# Side-chain mutations in a minibinder against protocatechuate 3,4-dioxygenase

The target was protocatechuate 3,4-dioxygenase from Streptomyces.

Target sequence: MTTPPQTIGPYFAPGLPPAGDGPAVLRGRVLDAAGAGVPDALLELWPPFARAATSPDGSYALPVPAAPPPYLSLCLHARGLPHPLFTRVYFTRPPDDPLLTALPPARRATLLASPGHRFDVHLGGAAETVFLTF

Starting binder sequence: EIRDRRGGPSMLVSYLLSTGILRLARDPRAAERVARELDRAVERLERIRDEEFRRFSYQMFKYYYRALRGRFSEEDRRMLEEVLRRLKAVAEAR

Structure prediction before any mutation:
Amino acid sequence: MTTPPQTIGPYFAPGLPPAGDGPAVLRGRVLDAAGAGVPDALLELWPPFARAATSPDGSYALPVPAAPPPYLSLCLHARGLPHPLFTRVYFTRPPDDPLLTALPPARRATLLASPGHRFDVHLGGAAETVFLTF
Amino acid sequence: EIRDRRGGPSMLVSYLLSTGILRLARDPRAAERVARELDRAVERLERIRDEEFRRFSYQMFKYYYRALRGRFSEEDRRMLEEVLRRLKAVAEAR
């Protein structure tokens, strides 16, 4: 038995419209292990639900609330991934956050958005984003 | 539970929900298989205690259903709407 190959990005990005509405924007790039932008990746944020695909250079823009909660959850689909990846985008660091407290500083840093709502997702390499399971 | 890793039950649930509805949109003959896979995904979601992931699963599937509903037969829409109703119930349960 083999795991089916997974190229979910093309199925999601070209055929489905973006979703979400909000006055602020979360921006960034999805990057592979070599630091190259990943085209046709799909990002989904919640709460509330929002969705966008990456541009050919791996950049994305997602609507977010003007006053977001301390973090939003993010799901990523991309070419070459066997299944979606989950992470969080922290705009502030709550004291006693169980996830951030449990992580070493370098790992914790991969979950923090930069000023101006910038967040890059690294699929590999030394800066690989922390990914979660539930 | 939070882990610095990839994989796990949440990944499988998201995979089954998204690929199932997309497969049905492309091949109506897959309806029986997709119905079984979606039923399995809902059952697994009921055992995942993370409230935000339950809400995500409902909202994500609702998005795909609304975007794709024009591609489905009436019979398939009834099945998918039942799945959506079950996901809503899971998302609203405590």

All structures and binding effects described here were computed, and would need experiments to confirm them.

## Step 1: Phenylalanine 56 to asparagine

The mutation evaluated was phenylalanine 56 to asparagine, and the resulting binder was predicted to bind more loosely than the template, meaning the best design so far. In the binder's third helix, Phe56 had packed against target Glu44, Trp46, Cys75 and Phe86. The variant could not be placed reliably on the target, but a small polar amide probably covered this largely nonpolar patch poorly. The template was kept.

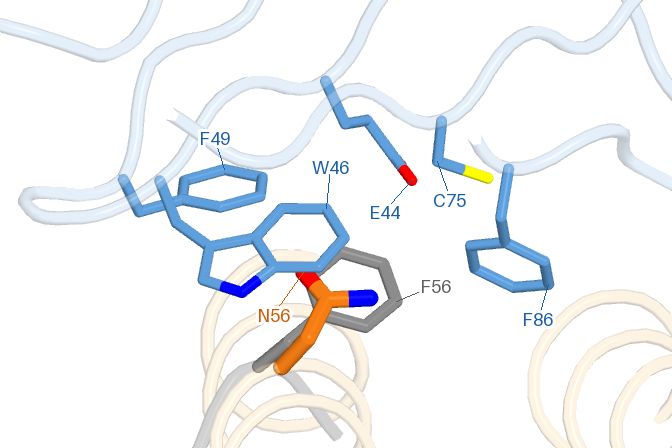
Phenylalanine 56 to asparagine, with the old side chain gray, the new one orange, and target residues including Trp46 and Phe86 blue. The close-ups each come from a single predicted structure, whose polar contacts are dashed; only those that persist from model to model count as bonds in the text.

## Step 2: Arginine 6 and phenylalanine 56 to methionine

A check of arginine 6 to methionine with phenylalanine 56 to methionine showed predicted affinity sharply down. Arg6, in the binder's opening loop, had touched target Leu85, hydrogen-bonded to the Leu123 backbone and formed a salt bridge with Glu128. Methionine offered neither that charge nor the ring of Phe56. Either loss could have mattered, and the pair was dropped.

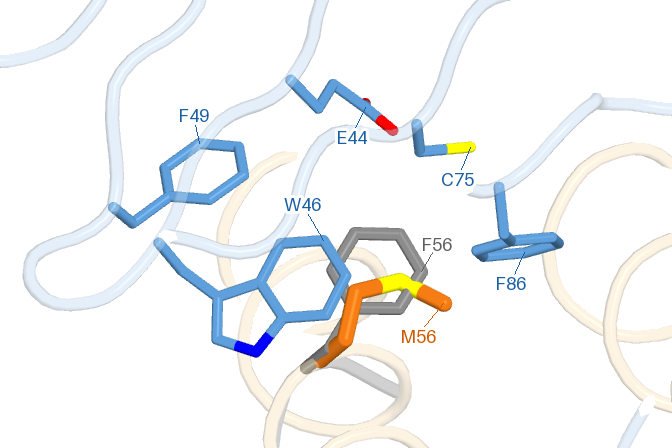
Phenylalanine 56 to methionine, beside target Trp46, Cys75 and Phe86.

## Step 3: Aspartate 50 to isoleucine

Changing aspartate 50 to isoleucine greatly weakened predicted affinity. Asp50 had rested against target Phe134 from the loop before the binder's third helix. A hydrophobic residue might seem a natural partner for that ring, yet no dependable complex emerged. The loop may have needed a polar or more conformationally adaptable residue, and aspartate stayed.

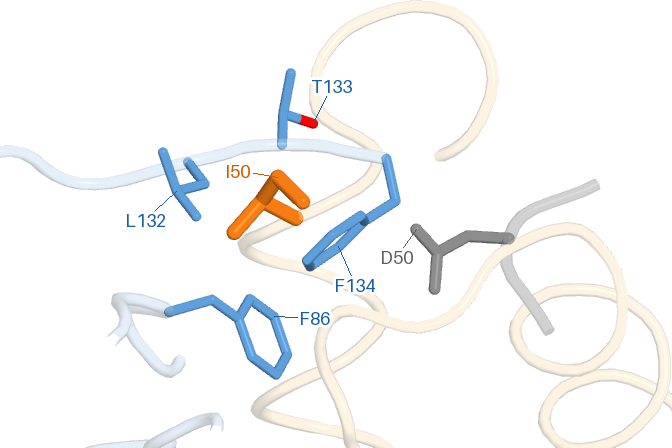
Aspartate 50 to isoleucine, overlaid on the template's pose near target Thr133 and Phe134.

## Step 4: Phenylalanine 56 to histidine, alanine 67 to glutamate

Under evaluation were phenylalanine 56 to histidine and alanine 67 to glutamate, which gave a looser predicted binder than the template. Histidine substituted a smaller, more polar ring, while glutamate added bulk and charge where binder Ala67 had met target Pro17. Both plausibly disturbed nonpolar packing, though their effects could not be separated. Neither was retained.

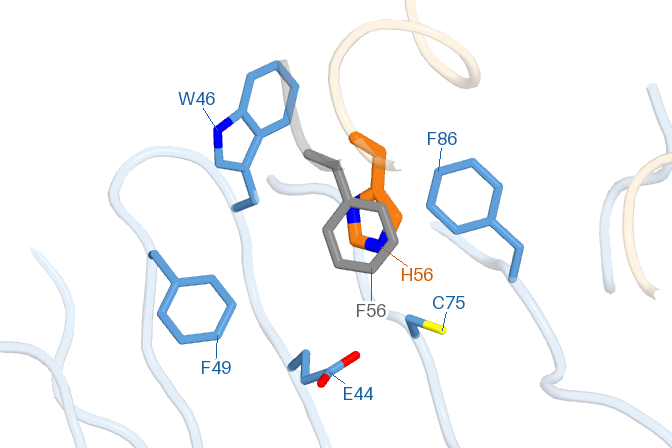
Phenylalanine 56 to histidine, among target Glu44, Trp46 and Phe86.

## Step 5: Phenylalanine 56 to tyrosine

For phenylalanine 56 to tyrosine, computed affinity registered a large fall. Tyrosine added only a hydroxyl to the ring that had lain against target Trp46, Cys75 and Phe86. The site perhaps lacked room or a suitably placed hydrogen-bond partner for it, although no trustworthy structure was available to show this. Phenylalanine remained.

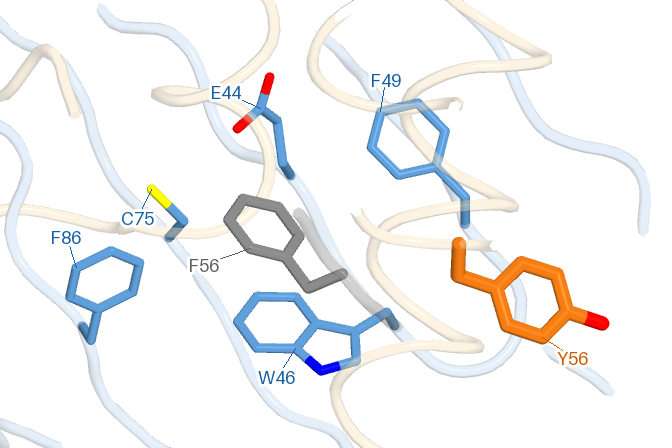
Phenylalanine 56 to tyrosine, superimposed on the template's pose beside target Trp46, Cys75 and Phe86.

## Step 6: Aspartate 4 to asparagine, phenylalanine 56 to isoleucine

Together, aspartate 4 to asparagine and phenylalanine 56 to isoleucine severely weakened modelled affinity. Asp4, in the binder's opening loop, had contacted target Leu103 and Val130 and formed a salt bridge with Arg107. Asparagine preserved the size but removed the charge, while isoleucine replaced a flat ring with a branched chain. The pair was rejected without either being singled out.

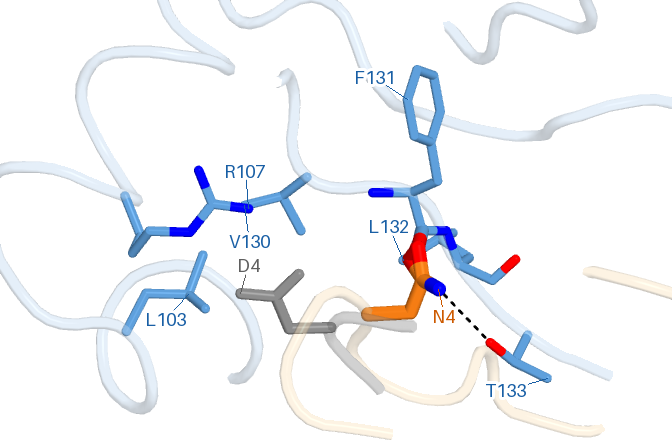
Aspartate 4 to asparagine, near target Leu103, Arg107 and Val130.

## Step 7: Glutamate 52 to leucine, phenylalanine 53 to methionine

This step evaluated glutamate 52 to leucine with phenylalanine 53 to methionine, and the product was predicted to bind far more loosely than the template. In the binder's third helix, Glu52 had made no consistent target contact, whereas Phe53 had packed against target Phe86 and Phe134. Disruption of that aromatic cluster was a plausible cause, though the lost charge may also have counted. Both mutations were discarded.

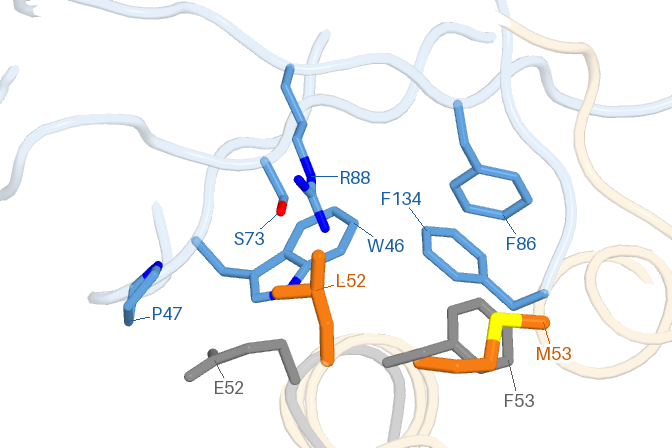
Glutamate 52 to leucine and phenylalanine 53 to methionine, overlaid on the template's pose near target Phe86, Arg88 and Phe134.

## Step 8: Phenylalanine 53 to valine, glutamine 59 to arginine

A check of phenylalanine 53 to valine with glutamine 59 to arginine put predicted affinity far below the template's. Valine was probably too short to span target Phe86 and Phe134. However, arginine also introduced a long, charged chain where binder Gln59 had only grazed target Trp46 and Phe49, so the cause remained ambiguous. The template stood.

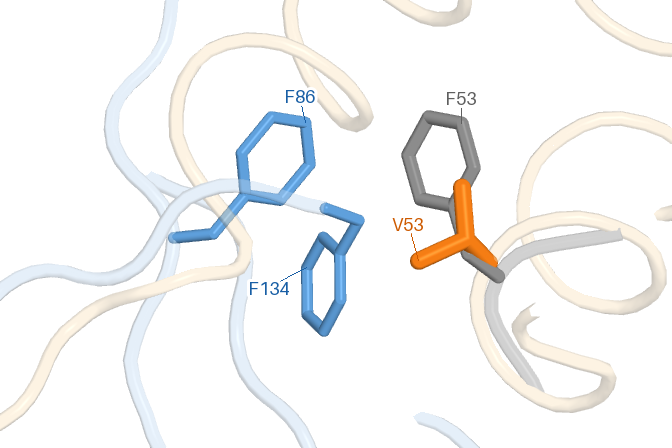
Phenylalanine 53 to valine, laid onto the template's pose beside target Phe86 and Phe134.

## Step 9: Tyrosine 64 to phenylalanine

Mutating tyrosine 64 to phenylalanine weakened predicted affinity. From the binder's third helix, Tyr64 had leaned on target Leu16 and hydrogen-bonded to Glu44. The variant's placement was uncertain, but since only the hydroxyl was removed, the result suggested that this hydrogen bond was useful. Tyrosine was kept.

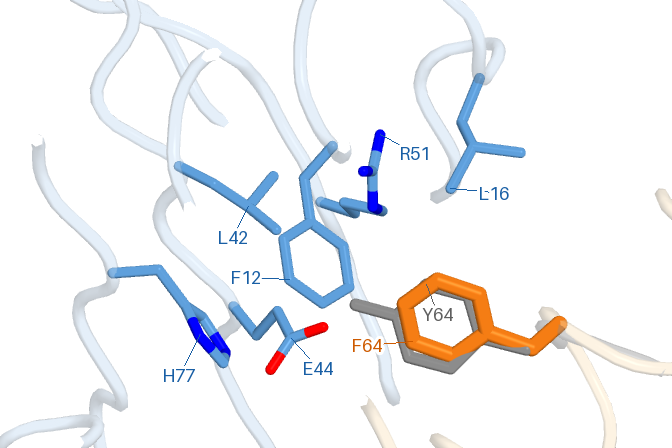
Tyrosine 64 to phenylalanine, overlaid on the template's pose near target Leu16, Glu44 and Arg51.

## Step 10: Glutamate 52 to methionine, tyrosine 63 to leucine

The mutations evaluated were glutamate 52 to methionine and tyrosine 63 to leucine, and modelled binding was much looser. Tyr63, in the binder's third helix, had hydrogen-bonded to the backbone of target Pro17 and packed against Ala19, Phe49 and Arg51. Leucine lacked both the hydroxyl and the broad ring, a possible explanation that the accompanying mutation left unproven. Neither was adopted.

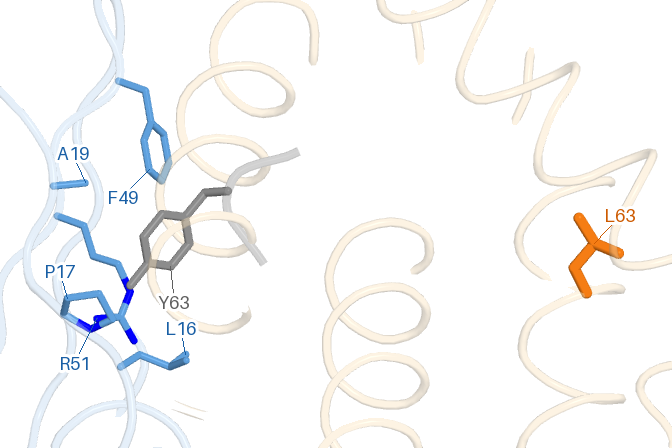
Tyrosine 63 to leucine, superimposed on the template's pose near target Pro17, Phe49 and Arg51.

## Step 11: Methionine 11 and leucine 22 to tyrosine

With methionine 11 to tyrosine and leucine 22 to tyrosine, predicted affinity came out about level. Both lay in the binder's first helix. Tyr11 kept methionine's contacts with target His83, Leu85 and Phe86, adding Pro84 and a hydrogen bond to the Leu132 backbone. Binder Tyr22 still touched target Phe12 and also reached Ala13. The added contacts brought no evident net benefit, so the template was unchanged.

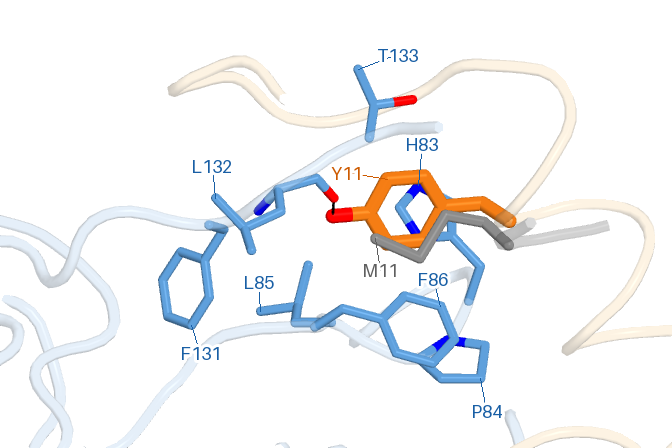
Methionine 11 to tyrosine, beside target His83, Pro84, Leu85 and Leu132.

## Step 12: Proline 9 to tyrosine, tyrosine 63 to methionine

Combining proline 9 to tyrosine with tyrosine 63 to methionine lowered expected affinity. Binder Pro9 had only brushed target Thr133 and Phe134, but might have helped shape the start of the first helix. At position 63, methionine could not supply tyrosine's hydrogen bond to target Pro17. Either change could have been responsible, and both were set aside.

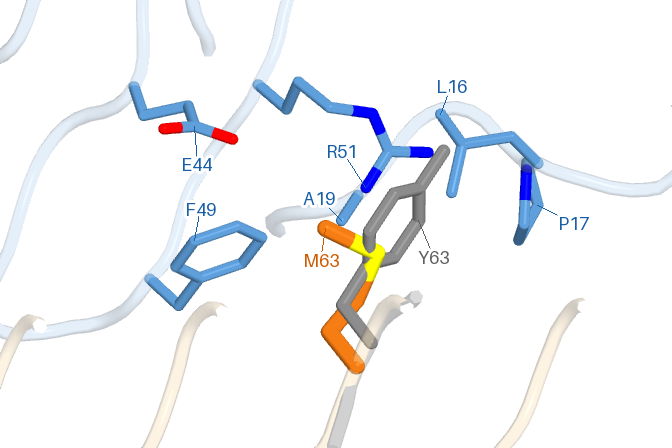
Tyrosine 63 to methionine, near target Pro17, Ala19 and Phe49.

## Step 13: Phenylalanine 56 to histidine, tyrosine 63 to arginine

Next evaluated were phenylalanine 56 to histidine and tyrosine 63 to arginine, yielding a far looser predicted binder. Both made aromatic contact positions more polar, and arginine might also have been repelled by target Arg51, against which Tyr63 had packed. Without a reliable complex this remained conjecture. The template was retained.

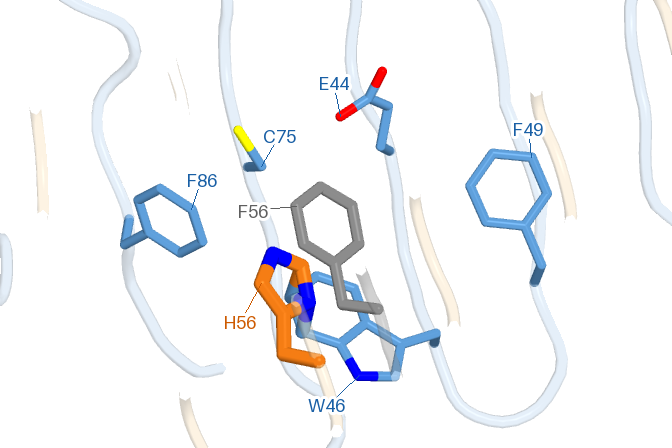
Phenylalanine 56 to histidine, beside target Trp46, Phe49 and Cys75.

## Step 14: Glutamate 52 to aspartate, phenylalanine 56 to valine

On checking glutamate 52 to aspartate with phenylalanine 56 to valine, the computed affinity was found to be down. The first shortened a binder side chain that had no stable target partner. The second probably left the space by target Trp46, Cys75 and Phe86 underfilled, though its share of the loss was unknown. Neither went forward.

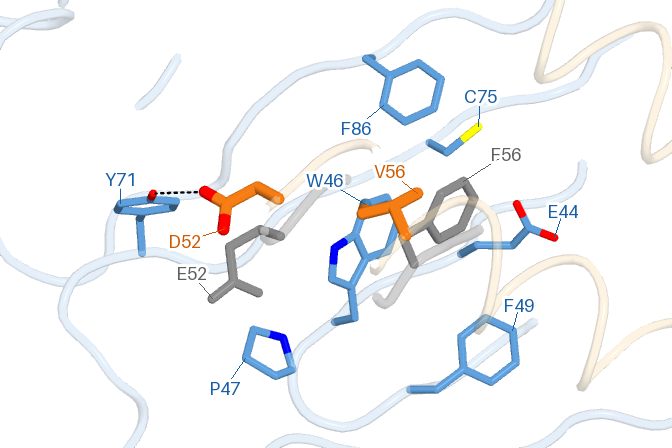
Phenylalanine 56 to valine and glutamate 52 to aspartate, near target Trp46, Tyr71 and Phe86.

## Step 15: Aspartate 50 to glutamate

Changing aspartate 50 to glutamate greatly improved predicted affinity. This binder loop residue packed against target Phe134 both before and after, so the contacts did not explain the gain. Taken with the isoleucine result, it suggested that the position suited an acidic side chain and benefited from extra reach or flexibility. The Glu50 variant became the template.

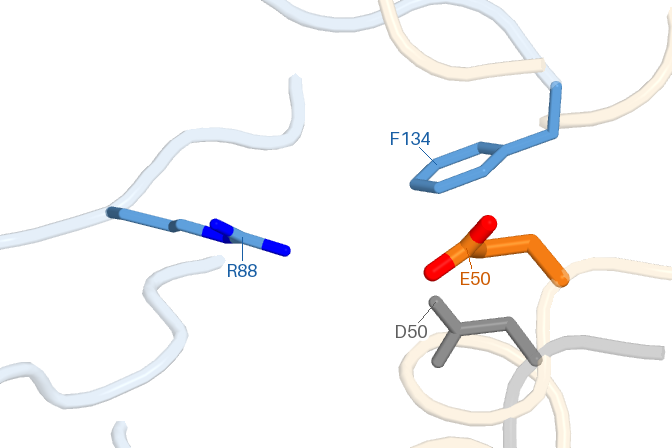
Aspartate 50 to glutamate, beside target Arg88 and Phe134.

## Step 16: Phenylalanine 56 to tryptophan

Phenylalanine 56 to tryptophan was evaluated, and the variant was predicted to bind far more loosely than the new template. No credible bound arrangement was obtained. As with tyrosine, aromatic character was not enough, and the larger ring system probably fitted poorly among target Glu44, Trp46, Cys75 and Phe86. Phe56 stayed.

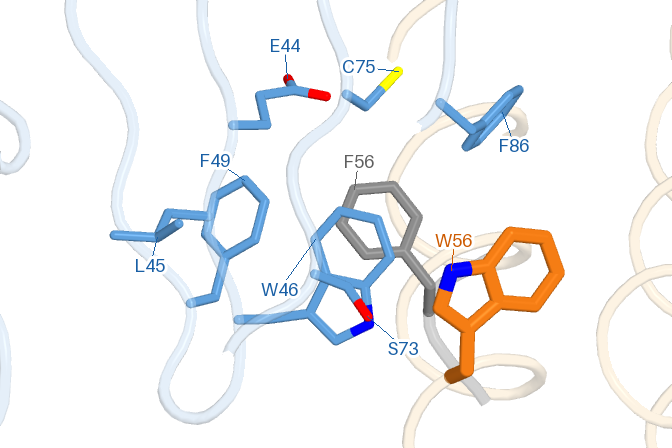
Phenylalanine 56 to tryptophan, among target Glu44, Trp46, Cys75 and Phe86.

## Step 17: Methionine 11 to serine, serine 14 to leucine

A check of methionine 11 to serine with serine 14 to leucine showed predicted affinity up. In the template's first helix, Met11 had covered target His83, Pro84, Leu85 and Phe86, while Ser14 had scarcely reached target Cys75, His77 and Pro84. Afterwards, Ser11 touched only His83, but Leu14 packed against Cys75, Pro84 and Phe86.

Elsewhere, binder Arg6, Leu22 and Glu52 gained contacts with target Phe131, Ala13 and Tyr71, respectively, while binder Tyr15 lost target Pro84 and binder Met60 lost target Phe49. Moving hydrophobic bulk one turn along the helix may have improved the fit, although neither mutation was tested alone. Both joined Glu50 in the template.

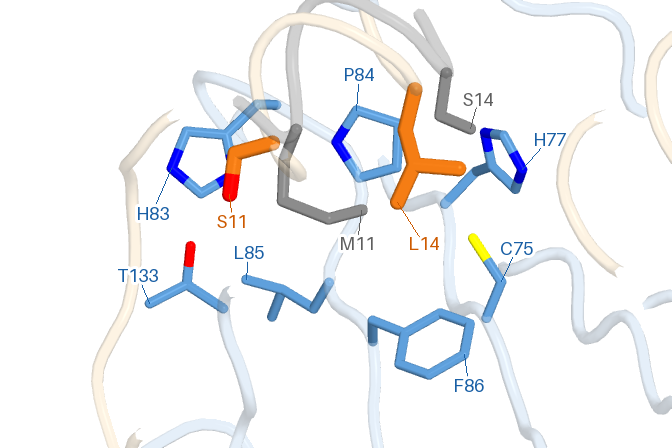
Methionine 11 to serine and serine 14 to leucine, near target Cys75, His83, Pro84 and Phe86.

## Step 18: Isoleucine 48 to valine, phenylalanine 56 to histidine

Pairing isoleucine 48 to valine with phenylalanine 56 to histidine greatly weakened predicted affinity. Valine trimmed a binder loop residue that had rested on target Phe134, and histidine again made the ring facing target Trp46 and Phe86 more polar. Both may have eroded nonpolar packing, and the pair was rejected.

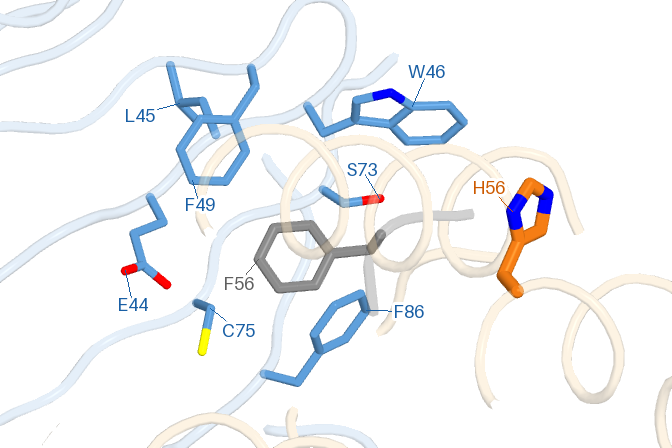
Phenylalanine 56 to histidine, overlaid on the template's pose near target Trp46, Cys75 and Phe86.

## The resulting design and the target's preferences

The best design overall came from step 17 and carried methionine 11 to serine, serine 14 to leucine and aspartate 50 to glutamate. It was predicted to bind far better than the starting design, and its interface was modelled with confidence.

Final binder sequence: EIRDRRGGPSSLVLYLLSTGILRLARDPRAAERVARELDRAVERLERIREEEFRRFSYQMFKYYYRALRGRFSEEDRRMLEEVLRRLKAVAEAR

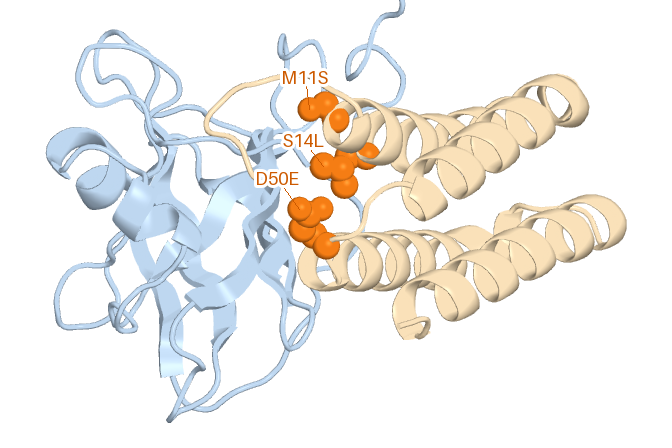
The whole final complex, with the target pale blue, the binder pale orange and side chains that differ from the start as orange spheres.

The predictions favored an aromatic face on the binder's third helix. The clearest preferences were phenylalanine at 56, against target Trp46, Cys75 and Phe86, and tyrosine at 64, hydrogen-bonded to target Glu44 and finally also Arg51. Paired mutations gave less direct support to binder Phe53, against target Phe86 and Phe134, and binder Tyr63, bonded to the backbone of target Pro17.

Around this face, the predictions favored glutamate at binder position 50 and leucine at 14 together with serine at 11. The final model also paired binder Asp4, Arg6 and Glu52 with the oppositely charged target Arg107, Glu128 and Arg88, respectively, although none of these salt bridges was tested in isolation.

The changes to avoid, by the same predictions, were smaller, larger or more polar replacements for binder Phe56, isoleucine at 50, and removal of the Tyr64 hydroxyl. Matching each side chain's shape and polarity to its site appeared to matter more than simply adding contacts.